User: The target is a thioesterase domain-containing protein from Alphaproteobacteria: MEHDLIKAGWSLEPDDGFIGHVGGLWHRTLDGQPQFAFVALPIHANRNGWVHGGMLMTFMDRGLGQTARLSAGAVRGATISLNHQFLAPVKIGDFVEMTPCVTKMSSRMVFMSAIASVADNPVLSAQGVWRVSHSKS

The starting nanobody, numbered sequentially, is: QVQLVESGGGLVQAGGSLRLSCAASGIKIRNSAMAWYRQDPGKQRALVARITTNGITDYDDSVKGRFTISRDNAKNTVHLQMNSLKPEDTAVYYCNAANFPSFELYWGQGTQVTVSS

Expert: Every structure and outcome here is a computed prediction, with no assay behind it.

User: The first step combines N31S, A33S, T52V and T53N. Binder N31 and T53 hydrogen-bond to the backbone of target G32, and N31 also touches target T29. Binder A33 rests on target S71, and T52 grazes target M105. How is the favourability of binding affected?

Expert: It is predicted to go up, making this the current lead. Binder S33 adds a hydrogen bond to target S71's backbone, V52 packs against target M105, and N53 keeps the G32 bond, while S31 retains little contact. Binder R50 shifts from target M105 and S106 to A72, and binder N54 and I56 engage target V102. Added bonding and packing may explain the gain, but no single mutation can be credited.

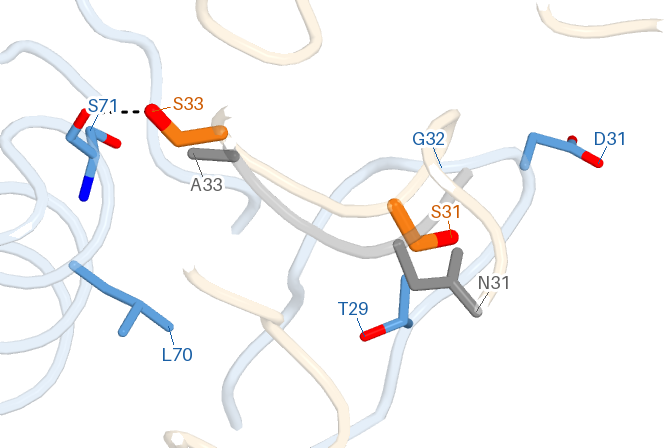
N31S and A33S beside target T29, G32 and S71, with old side chains gray, new ones orange and target residues blue. The close-ups each come from a single predicted structure, whose polar contacts are dashed; the text goes by what most predictions agree on, which may be fewer bonds.

User: Binder R30 touches target D31, S31 grazes target T29 and G32, F100 contacts target P34, L70 and S71, and L105 meets target G73. Is the R30L, S31H, F100N, L105M variant a weaker or stronger partner?

Expert: Much weaker, the prediction suggests, so it is dropped. No reliable bound arrangement emerges. Losing the F100 ring is a plausible cause, though any of the mutations could contribute.

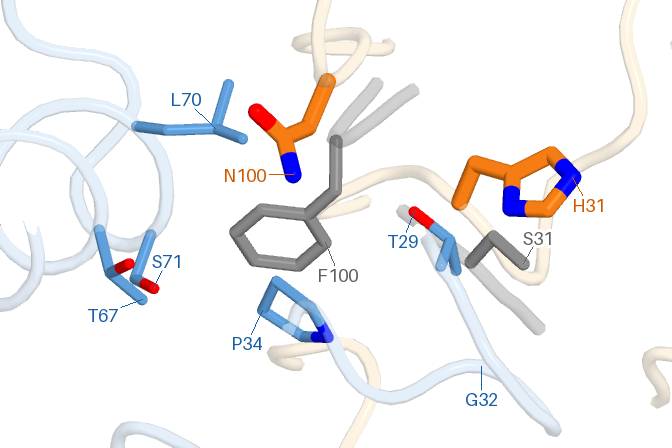
F100N and S31H near target T29, G32, P34 and L70.

User: Binder D58, in CDR2, only brushes target M105, S106 and S107. Classify D58V as affinity-enhancing, affinity-reducing or neutral.

Expert: Affinity-enhancing, as modelled, and it joins the current lead. Valine packs against target M105, whose greasy side chain probably prefers a nonpolar neighbour to a charged one.

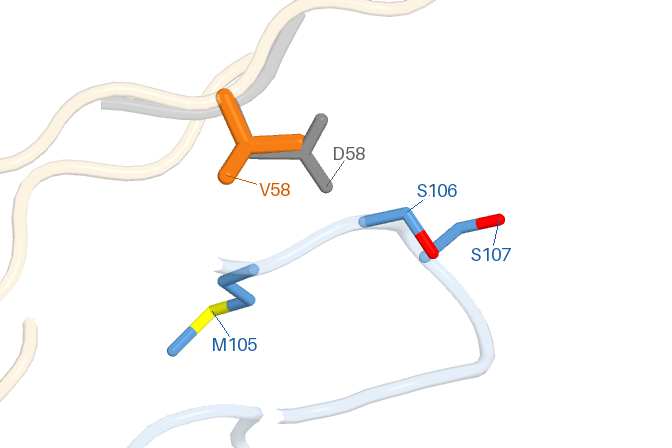
D58V beside target M105, S106 and S107.

User: In CDR3, binder F100 lies against target P34, T67, L70 and S71. Tell me what F100I does to affinity.

Expert: Lowers it sharply, in the prediction, so F100 stays. Isoleucine keeps target P34 and L70 but loses T67 and S71. Being hydrophobic seems insufficient here: a broad ring probably spans the strand and helix better than a short, branched chain.

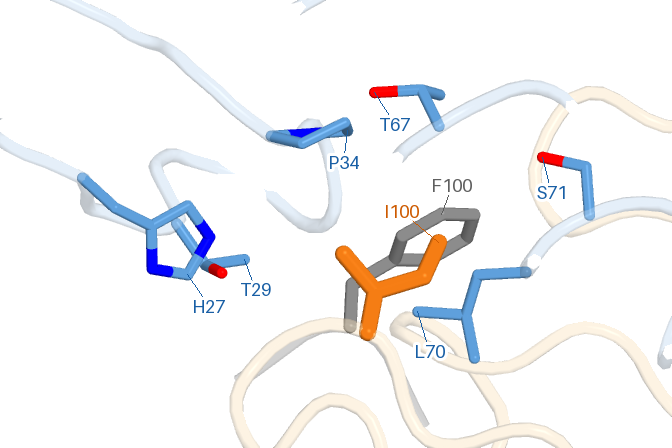
F100I among target P34, T67, L70 and S71.

User: Binder S31, in CDR1, hardly reaches target T29 and G32. Could you estimate whether S31F strengthens, weakens or preserves binding?

Expert: Weakens, by this computed estimate, so serine stays. The ring rests on target G32, but binder R30 loses target D31. Binder Y37 gains a hydrogen bond to target H134, apparently without compensating. Bulk may unsettle the fit against this target loop.

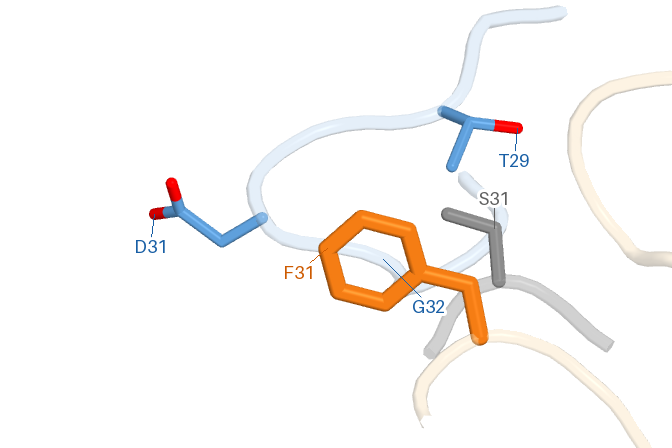
S31F beside target T29, D31 and G32.

User: Indicate whether S31N, which returns that lightly touching serine to the starting residue, raises, lowers or preserves binding.

Expert: Preserves it, as predicted, and the current lead is unchanged. Asparagine regains target T29 and the hydrogen bond to G32's backbone, to no clear benefit. This suggests the first step's gain came from among its other mutations.

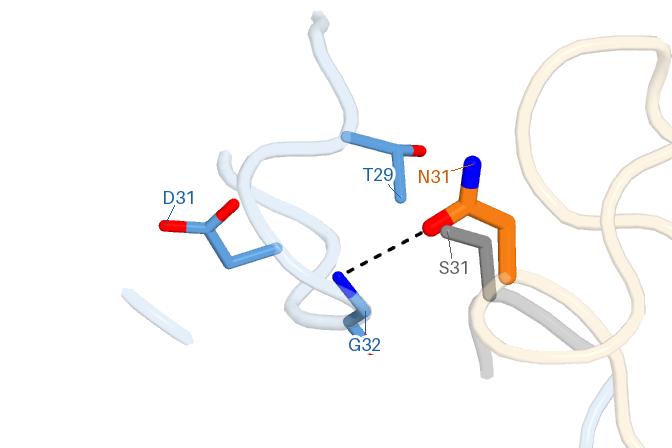
S31N beside target T29, D31 and G32.

User: Binder R50 hydrogen-bonds to target A72's backbone, F100 covers target P34, T67, L70 and S71, F103 touches target E13, H27, F36 and L70, and L105 meets target G73. How do R50K, F100R, F103V and L105I together affect the favourability of binding?

Expert: It is computed to go down steeply, and none is kept. The variant finds no trustworthy placement on the target. Removing both CDR3 phenylalanines and putting a charge into a largely nonpolar patch could explain this, though the effects cannot be separated.

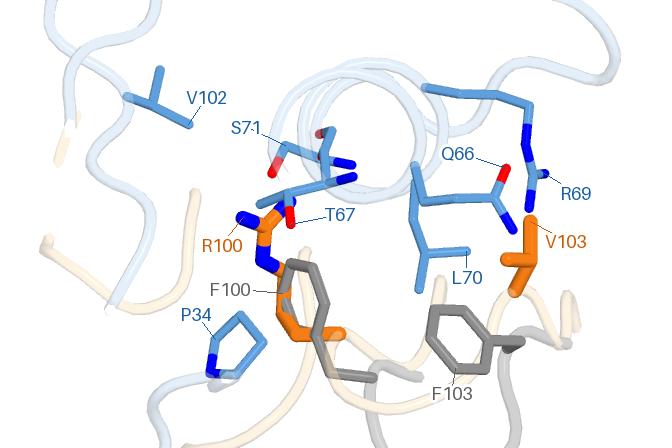
F100R and F103V, overlaid on the earlier design's pose, near target P34, Q66, T67 and L70.

User: With binder R50 packed against target A72 and bonded to its backbone, is the R50I variant a weaker or stronger partner?

Expert: Weaker, it appears from the model, so arginine stays. Isoleucine touches target A72 and M105, and contacts form elsewhere, but it cannot make the backbone hydrogen bond. That bond probably matters more than the added packing.

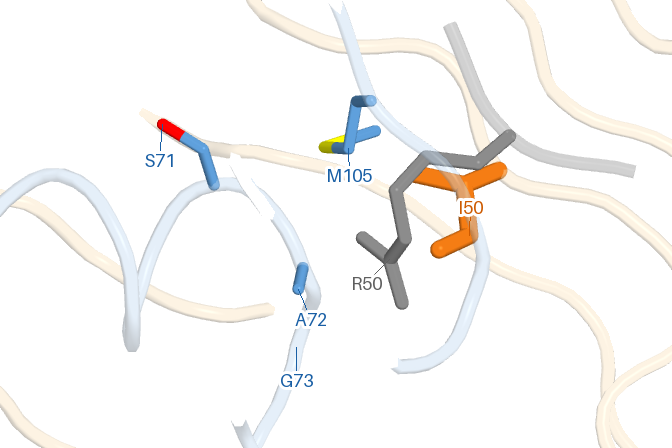
R50I beside target A72 and M105.

User: Binder V58 sits against target M105. Classify V58F as affinity-enhancing, affinity-reducing or neutral.

Expert: Neutral, by prediction, and valine is retained. The ring extends to target S106 and S107, yet a nonpolar contact with M105 seems to supply most of the available benefit.

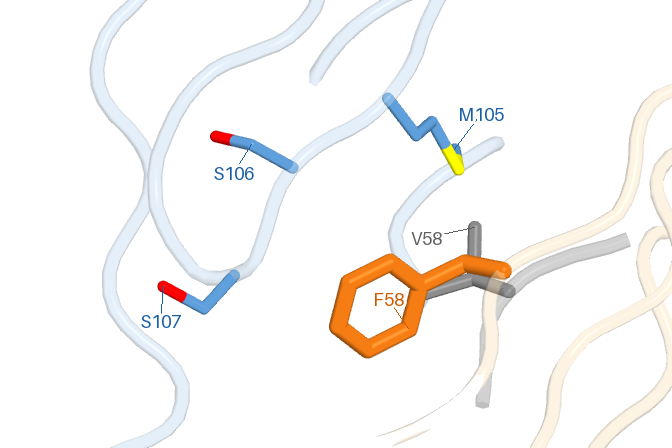
V58F beside target M105, S106 and S107.

User: Binder S31 grazes target T29 and G32, N99 grazes target L70, F100 covers target P34, T67, L70 and S71, and P101 rests on target T29. Tell me what S31H, N99L, F100Y and P101L together do to affinity.

Expert: They lower predicted affinity greatly and are discarded. Binder H31 touches target T29, L99 still barely reaches L70, and Y100 hydrogen-bonds to target S71 but loses T67. Binder L101 only skims target H27 and T29. Losing proline's rigidity or accommodating tyrosine's hydroxyl may disturb CDR3, but neither is tested alone.

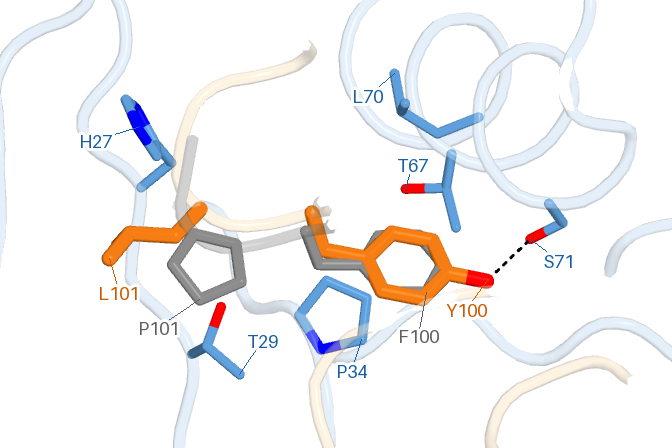
F100Y and P101L near target T29, P34, L70 and S71.

User: Binder F103 contacts target E13, H27, F36 and L70. What is your estimate of whether F103N strengthens, weakens or preserves binding?

Expert: Preserves it, by this computed estimate, so the current lead stands. Asparagine trades those contacts for target Q66 and a hydrogen bond to R69, while binder F100 loses target T67. The polar contacts may offset the lost packing.

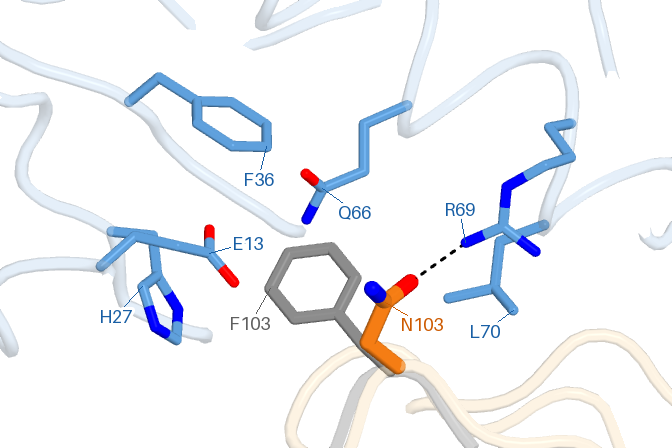
F103N among target H27, F36, Q66, R69 and L70.

User: In CDR2, binder I56 lies on target V102 and T103. Indicate whether I56K raises, lowers or preserves binding.

Expert: Lowers it, as modelled, so isoleucine stays. Lysine touches the same residues, but binder N54 loses its hydrogen bond to target V102's backbone, and binder P101 loses target T29. A positive charge may sit poorly on this strand, close to target K104.

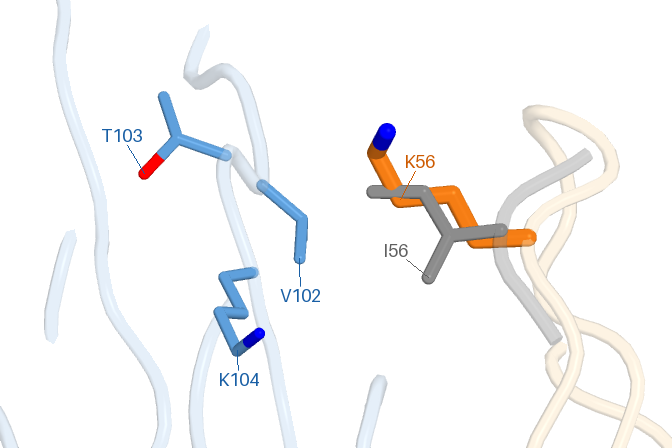
I56K beside target V102, T103 and K104.

User: Binder L105 touches target G73. How does L105F affect the favourability of binding?

Expert: It is predicted to be essentially unaffected, and leucine remains. The ring adds target L70, while binder F100 loses target T67 and binder F103 loses target E13. The changes may cancel.

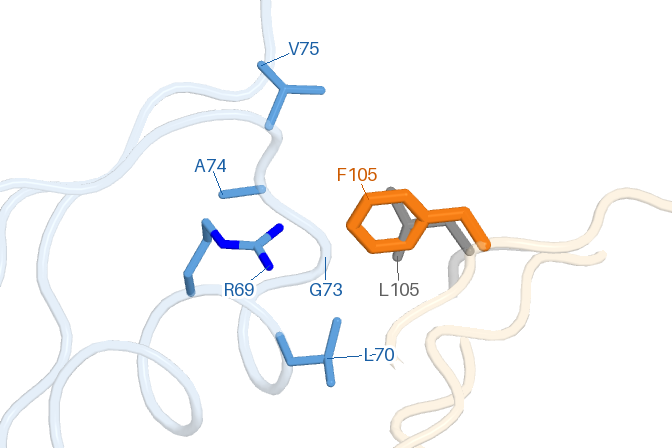
L105F near target L70 and G73.

User: Binder I56 still contacts target V102 and T103. Is the I56V variant a weaker or stronger partner?

Expert: Apparently neither, in the prediction, so it is not adopted. Valine only brushes target V102 and M105, and binder Y37 gains a hydrogen bond to target H134. Alongside I56K, this suggests that staying nonpolar matters more here than tight packing.

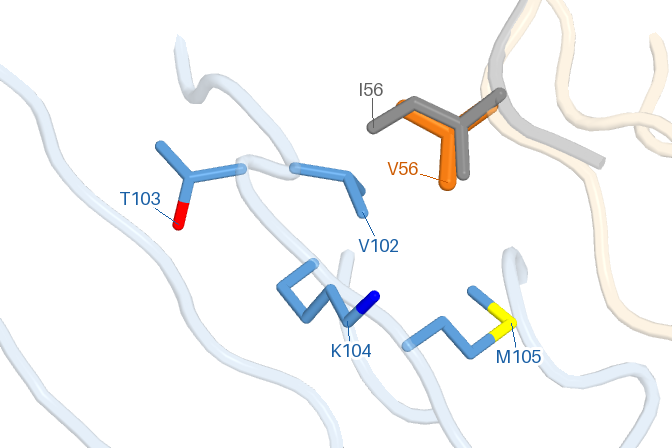
I56V beside target V102, T103 and M105.

User: Binder F103 lies against target E13, H27, F36 and L70. Classify F103W as affinity-enhancing, affinity-reducing or neutral.

Expert: Affinity-enhancing, as computed, and it enters the current lead. Tryptophan keeps target F36 and L70, exchanging E13 and H27 for P34, Q66 and T67. Its larger ring probably fills the space between strand and helix beside binder F100, which neither phenylalanine nor asparagine seems to exploit fully.

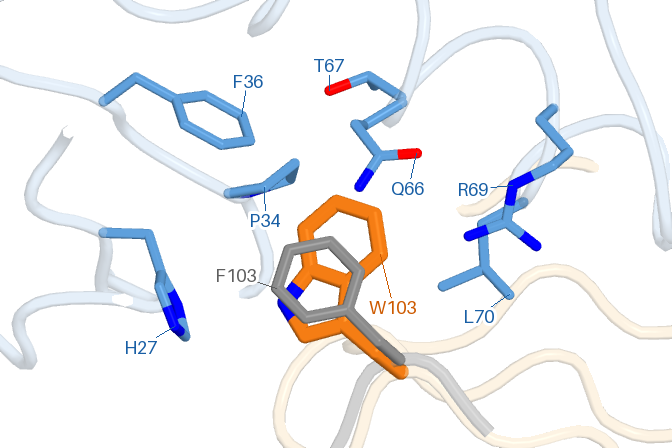
F103W among target P34, F36, Q66, T67 and L70.

User: Which design is best overall?

Expert: The one carrying N31S, A33S, T52V, T53N, D58V and F103W, predicted to bind far better than the start, with a confidently modelled interface: QVQLVESGGGLVQAGGSLRLSCAASGIKIRSSSMAWYRQDPGKQRALVARIVNNGITVYDDSVKGRFTISRDNAKNTVHLQMNSLKPEDTAVYYCNAANFPSWELYWGQGTQVTVSS

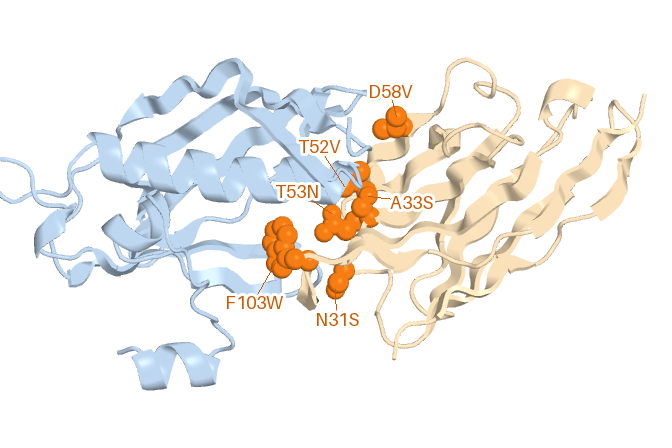
The final complex, with the target pale blue, the binder pale orange and side chains differing from the start as orange spheres.

User: What does this target want from a binder?

Expert: The predictions favor aromatic rings against target P34, F36 and the Q66–S71 helical stretch: phenylalanine at binder position 100 and tryptophan at 103. They also favor nonpolar side chains at binder 56 and 58 against target V102, T103 and M105, with binder V52 alongside. Binder R50's hydrogen bond to target A72's backbone appears worth keeping. Binder S33, N53 and N54 bond to the backbones of target S71, G32 and V102, though their individual value is untested.

Binder 31 suits a small polar residue, and extra bulk at binder 58 or 105 brings no predicted gain. The predictions argue against phenylalanine at binder 31, isoleucine at 50, lysine at 56 and aspartate at 58. Above all, they favor keeping binder F100, since every variant replacing it, alone or in combination, fares far worse.